Mutating a minibinder against a bacterial anti-sigma factor antagonist

A phenylalanine on one of the target's helices stands out at this site, offering a broad aromatic surface with a lysine on either side. The target is a bacterial anti-sigma factor antagonist, and the binder was an 84-residue helical miniprotein. All structures and binding changes described here were computed, and none was observed experimentally.

Target sequence: MKVELIDHDGVIVVSPSGEIDMYSSPELRKQLLSLIKKKTSPIIVALRDVSYIDSSGIATFVEALKRMMPYKGKLKITEIPESIMKIFNFSKLDKVFEMYETIDDAIKS

Starting binder: GNAVIDRLVAEAERLAKELKGEPNERRFLLDSVRRAREYAREGKVDHPEYEIPLDGIEEVADQLKDNPDLKKVLARFLEEARKQ

The two are predicted to dock like this:
């Protein structure tokens, strides 16, 4: 699993690829926590290249959301493949996250 | 205890081989069951992450249509895991 940080018109986009599971989520967590330490907002996560996510991967996003609350930071998830959206639904978290179809929509919101 | 949870995990793994449908649904179910067991073994039952795999197992179990034995095993697993 790779995690790329992309500057999209001055906004940081976190772009993981492959599978986010208990073995790979620590690297994603490290990148998210680094941005949170800088009080980055918004943080946009693009899941277009993600093929699978387990409960550890979802927990990483929940932790990021909670850690961003003290500075009113915004975590936005975008480009979610249908199979990944189903997993968010199984975890009852599909309505917890701000989700957008495209990166541009997430930026404009 | 942990011995009951370990037995229920083994039963869930065996019964899940008969699941039909999307491979990611079966995989997510089994990964969630295994993760919850690992949290129980590590004494992490008070971590906020403990509930995420349990909620996932519950939702998958609620959507099972043709696997009554697996539904029963998962319901028992949830009962035992939530006692931790």
């Amino acid at each position: 699993m790779k995690v790329e940080l992309i500057d999209h018109d001055g906004v940081i986009v976190v772009s993981p690829s492959g599978e986010i599971d208990m073995y790979s989520s620590p690297e994603l967590r490290k990148q998210l926590l680094s941005l949170i330490k800088k009080k980055t907002s918004p943080i946009i996560v693009a899941l277009r290249d993600v093929s699978y996510i387990d409960s550890s991967g979802i927990a990483t996003f929940v932790e990021a959301l909670k850690r961003m609350m003290p500075y009113k930071g915004k975590l936005k998830i975008t480009e979610i493949p249908e199979s990944i959206m189903k997993i968010f639904n199984f975890s009852k978290l599909d309505k917890v996250f701000e989700m957008y179809e495209t990166i541009d929509d997430a930026i404009k919101s | 205890g942990n011995a009951v949870i370990d037995r229920l995990v083994a039963e869930a793994e065996r019964l899940a081989k008969e699941l039909k449908g999307e491979p990611n649904e079966r995989r997510f179910l089994l990964d969630s069951v295994r993760r919850a067991r690992e949290y129980a073994r590590e004494g992490k039952v008070d971590h906020p992450e403990y509930e995420i795999p349990l909620d996932g197992i519950e939702e998958v179990a609620d959507q099972l249509k043709d696997n009554p034995d697996l539904k029963k095993v998962l319901a028992r697993f949830l009962e035992e895991a939530r006692k931790q």

The binder met the target with its second and third helices, covering that phenylalanine, Phe90, and reaching across to a loop bearing Tyr52 and Asp54. Each mutant was made from, and compared with, the best design so far.

1. E59D shortened a glutamate in binder helix 3 that lay against target Phe90. Predicted binding was weaker. Asp59 kept that contact, reached Ser91 and formed a salt bridge with Lys92, but binder Phe28 came away from Phe90. The lost aromatic packing may have outweighed the new ion pair.

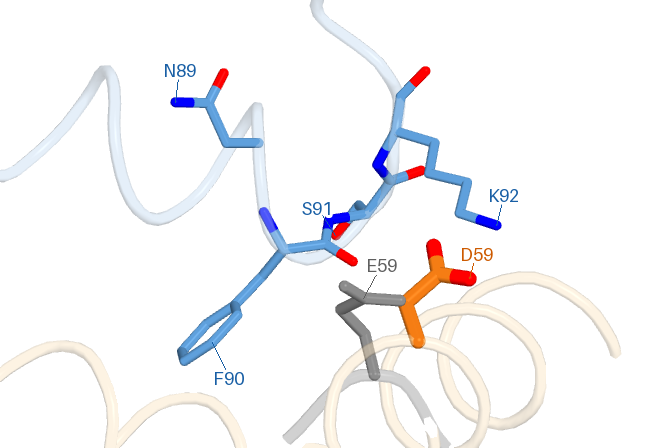
E59D near target Phe90, Ser91 and Lys92, with the old side chain gray, the new one orange and target residues blue. Throughout, dashed lines are the polar contacts of just the one model drawn; some don't hold up in repeat predictions, and the text doesn't count them.

2. P53F put an aromatic ring in place of a helix 3 proline that rested on target Ser55. This was a poorer predicted binder. Phe53 still met Ser55, and binder Ser32 gained a hydrogen bond to it, but binder Ile52 lost Ser55 and Glu59 moved from Phe90 to Lys92. The bulky ring probably displaced its neighbours.

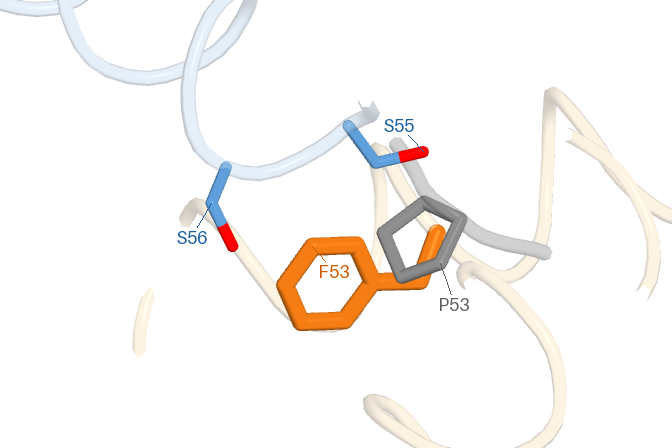
P53F beside target Ser55 and Ser56.

3. E25L/F28V/E58W changed three binder residues. Glu25 had touched target Phe90, and Glu58 had paired with Lys92. Phe28, in helix 2, had lain among Asp54, Ile58, Ile87 and Phe90, with a backbone hydrogen bond to Tyr52. Predicted binding was far weaker, and no reliable complex emerged. Valine may have left the ring's space unfilled, but the three mutations could not be separated.

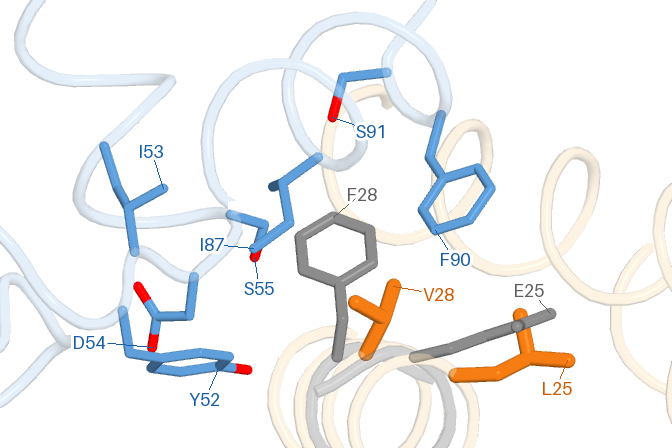
F28V and E25L on the earlier design's pose, near target Tyr52, Ile87 and Phe90.

4. Q63R lengthened a helix 3 glutamine bordering target Phe90 and gave it a charge. Predicted binding was essentially unchanged, and Gln63 stayed. Arginine touched the same ring and found no new partner, suggesting that either long side chain could serve.

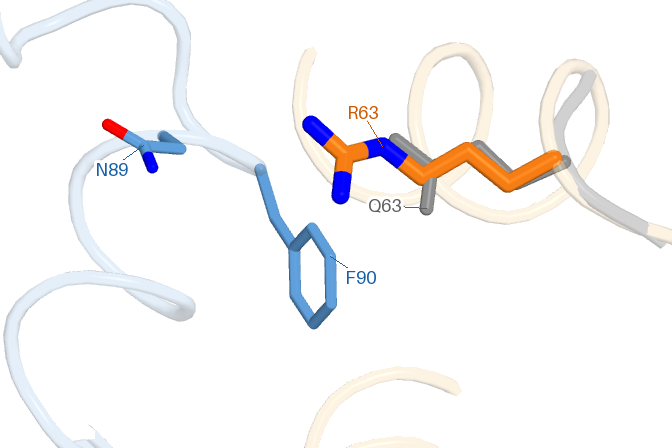
Q63R beside target Asn89 and Phe90.

5. S32A removed the hydroxyl from a helix 2 serine that only grazed target Ser55. The modelled interface deteriorated. Alanine made the same marginal contact, while binder Asn24 slipped off Tyr52. The local contacts did not explain the decline.

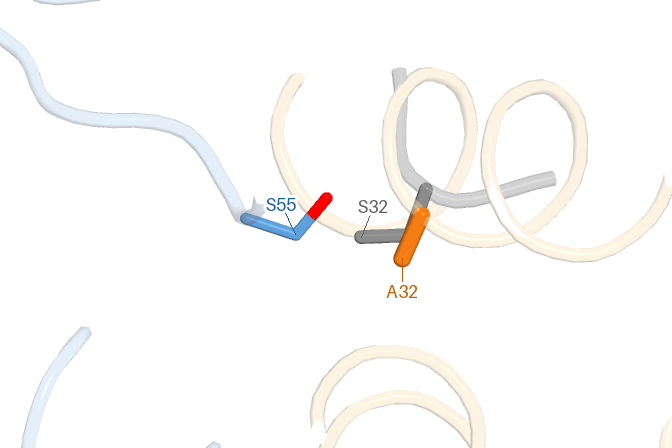
S32A opposite target Ser55.

6. F28E/P53H/D55E replaced the binder's central ring, its proline on target Ser55, and an aspartate that brushed Phe90, Ser91 and Lys92. The mutant was predicted to bind much more weakly, and its placement was uncertain. A carboxylate would be ill suited to the greasy patch beside target Asp54, although the other mutations may have contributed.

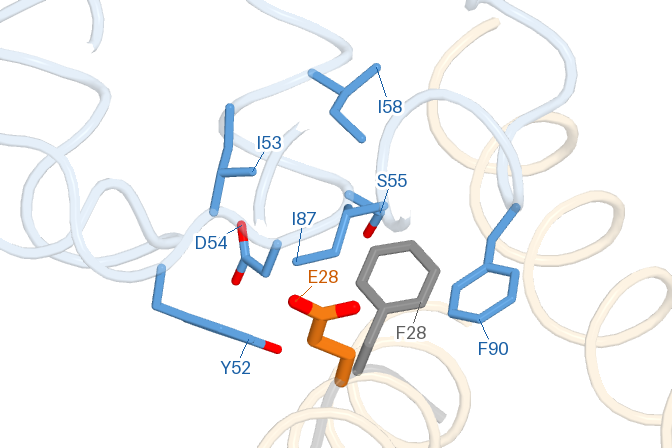
F28E on the earlier design's pose, among target Asp54, Ile58, Ile87 and Phe90.

7. F28K/D31M exchanged the same ring along with binder Asp31, which hydrogen-bonded to target Tyr52 and sat close to the like charge of Asp54. Predicted binding fell sharply, leaving no trustworthy arrangement to inspect. Losing the aromatic packing, the hydrogen bond or both could have been responsible.

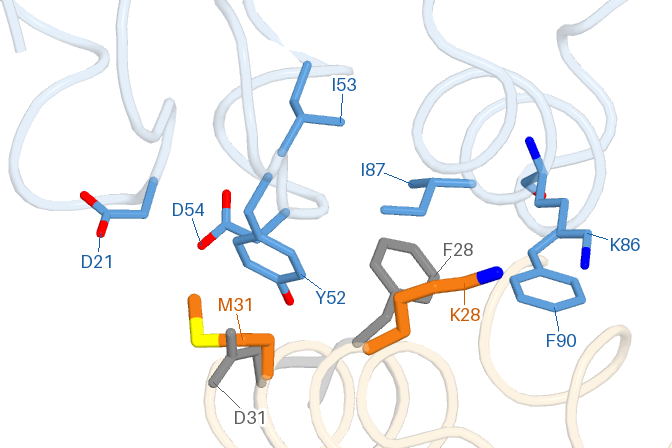
F28K and D31M on the earlier design's pose, near target Tyr52, Asp54 and Phe90.

8. D31L changed that helix 2 aspartate alone, removing both its bond to target Tyr52 and its charge near Asp54. It was a much poorer predicted binder, with no dependable docking. Neither leucine nor methionine can make a comparable hydrogen bond, so that bond was probably worth more than any relief from repulsion.

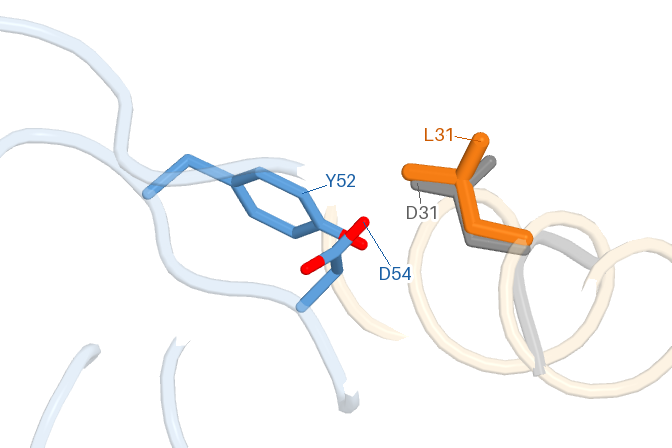
D31L on the earlier design's pose, beside target Tyr52 and Asp54.

9. F28Q/E58M put an amide where the binder's ring had met target Ile87 and Phe90, and removed the acid paired with Lys92. The modelled interface deteriorated severely, and the binder's position became unreliable. Every replacement of Phe28 to this point had discarded the ring and fared badly, though always alongside other mutations.

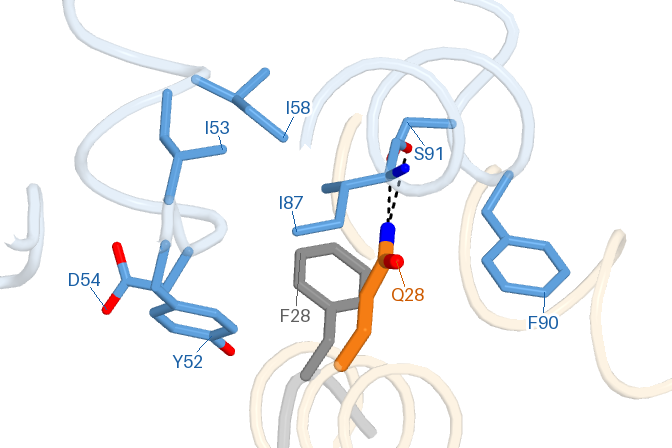
F28Q facing target Tyr52, Ile58, Ile87 and Phe90.

10. R27L/D55E/V60I altered binder Arg27, which formed a salt bridge with target Glu19, lay along Tyr52 and made a backbone hydrogen bond to it. Binder Asp55 had skimmed the stretch from Phe90 to Lys92, and Val60 had touched Phe90. Predicted binding was far weaker, without a convincing complex. The arginine was the likeliest cause, since the other two mutations were conservative.

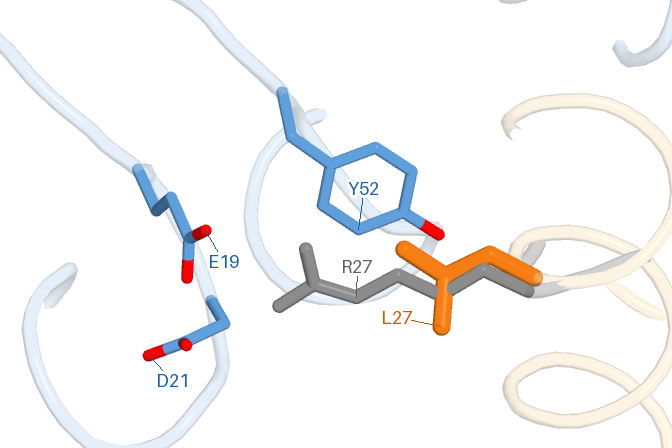
R27L near target Glu19, Asp21 and Tyr52.

11. E25D/V60Y changed two binder residues that touched target Phe90, from helices 2 and 3 respectively. The mutant was predicted to bind more tightly and became the best design so far. Both new side chains packed against Phe90, and Asp25 also formed a salt bridge with Lys86. The ion pair and tyrosine's broader surface could each have helped.

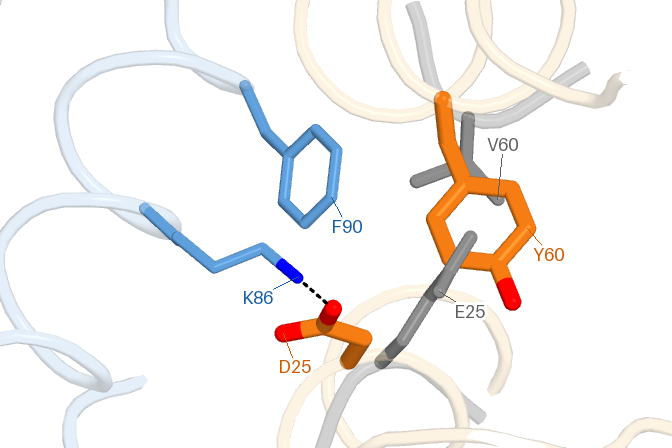
E25D and V60Y with target Lys86 and Phe90.

12. E22Q/D25E neutralized a binder loop glutamate, by now only just touching target Lys86, and lengthened the aspartate paired with that lysine. Predicted binding weakened. Gln22 had no persistent contact, Glu25 touched Lys86 and Phe90 without the salt bridge, and binder Phe28 lost Phe90. The shorter acid seemed better placed, though E22Q may have shared the blame.

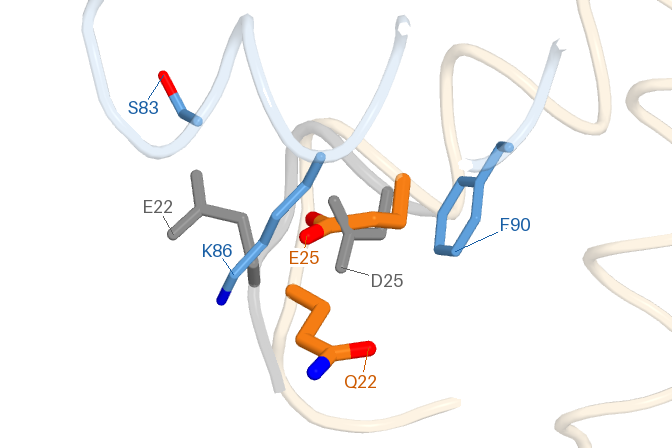
D25E and E22Q near target Ser83, Lys86 and Phe90.

13. Y39F removed the hydroxyl from a helix 2 tyrosine that had no lasting contact with the target. The modelled interface improved, and the mutation was kept. Phe39 made no regular contact either, so the contacts offered no explanation.

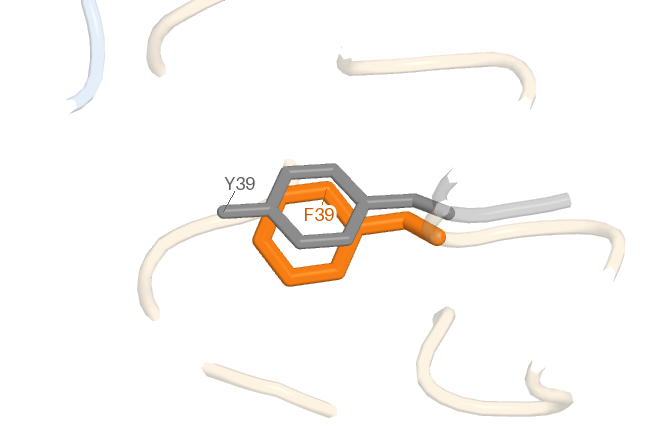
Y39F, with no target residue close enough to be drawn.

14. P53A put a small side chain in place of the binder proline on target Ser55. Predicted binding was stronger, and alanine was carried forward. Ala53 scarcely touched Ser55, but binder Glu49 now packed against that serine and hydrogen-bonded to both it and the backbone of Ser56. Given the result with phenylalanine, a small, helix-friendly residue probably let helix 3 settle more closely.

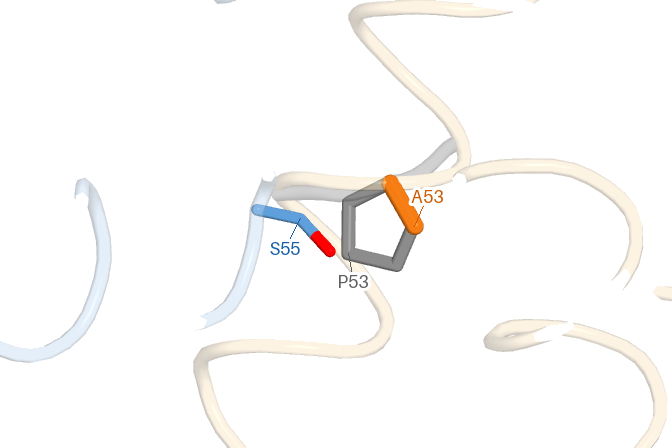
P53A beside target Ser55.

15. E58D shortened the helix 3 glutamate that paired with target Lys92. The mutant was predicted to bind about as well, so Glu58 remained. Aspartate preserved the salt bridge, presumably because the flexible lysine could reach either acid.

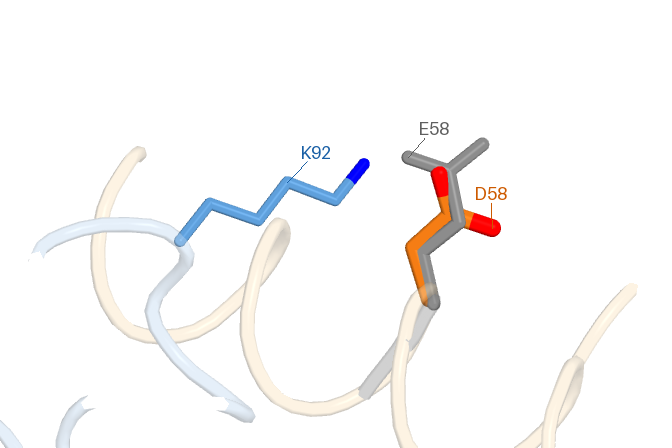
E58D with target Lys92.

16. E18D/E22P/F28Y changed two binder glutamates, in helix 1 and the following loop, that had no sustained target contact. It also added a hydroxyl to the ring lying among target Asp54, Ile58, Ile87 and Phe90. This was a better predicted binder, and all three mutations were kept. Tyr28 retained the backbone hydrogen bond to Tyr52 and the packing, except against Ile58, while Asp18 and Pro22 stayed clear of the target. Proline may have stiffened the loop, but no one mutation could be credited.

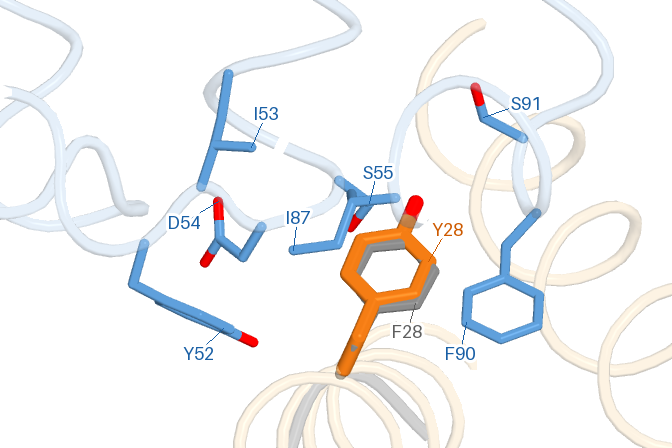
F28Y among target Tyr52, Asp54, Ile87 and Phe90.

17. R27V put a short, branched side chain in place of the binder arginine that engaged target Glu19 and Tyr52. Predicted binding was much weaker, and no credible placement was found. This isolated the arginine's importance: valine had no charge for Glu19 and probably too little reach to cover Tyr52.

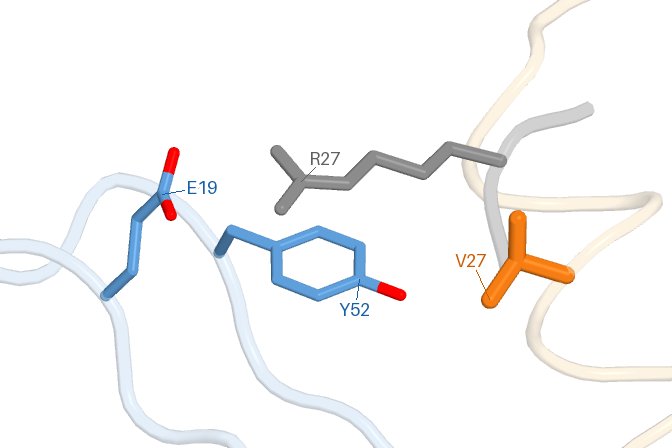
R27V near target Glu19 and Tyr52.

18. R27F offered an aromatic ring where that arginine lay along target Tyr52 and paired with Glu19. The modelled interface deteriorated drastically, with no well-defined complex. Like leucine and valine, phenylalanine could not make the salt bridge, suggesting that hydrophobic surface was no substitute for a long, positive side chain.

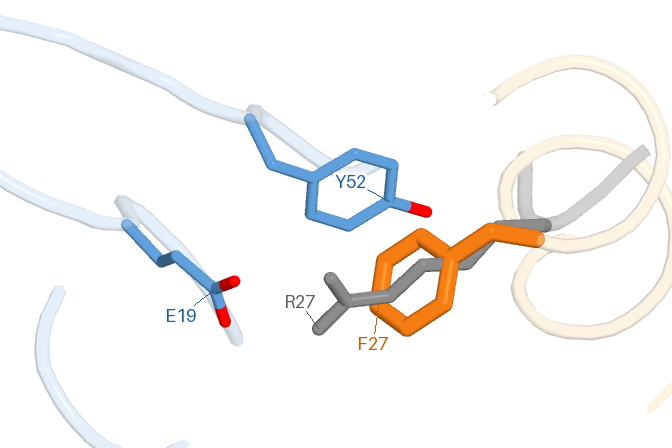
R27F on the earlier design's pose, near target Glu19 and Tyr52.

The best design overall was mutant 16, carrying E18D/E22P/E25D/F28Y/Y39F/P53A/V60Y. It was predicted to bind far more tightly than the starting design, through a confidently modelled interface.

Final binder: GNAVIDRLVAEAERLAKDLKGPPNDRRYLLDSVRRAREFAREGKVDHPEYEIALDGIEEYADQLKDNPDLKKVLARFLEEARKQ

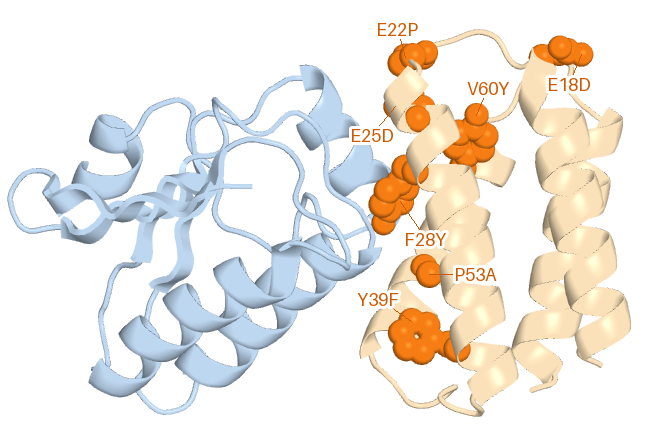
The whole final complex, with the target pale blue, the binder pale orange and side chains that differ from the start as orange spheres.

Around target Tyr52, the predictions favored precise polar chemistry: arginine at binder position 27 to pair with Glu19, and aspartate at 31 to hydrogen-bond to the tyrosine, despite nearby Asp54. Hydrophobic replacements at either position were very costly. Binder position 28 appeared to need phenylalanine or tyrosine against target Ile87 and Phe90, although it was never mutated alone.

Target Phe90 was best surrounded by the binder's Asp25, Glu59, Tyr60 and a long polar residue at 63. The flanking lysines suited acids, with aspartate at binder position 25 for Lys86 and either acid at 58 for Lys92. Near target Ser55, the predictions favored alanine at binder position 53, with Glu49 hydrogen-bonding and Ile52 packing alongside. They argued against bulk at 53, removing the hydroxyl at 32, or shortening the acid at 59, even for an extra salt bridge.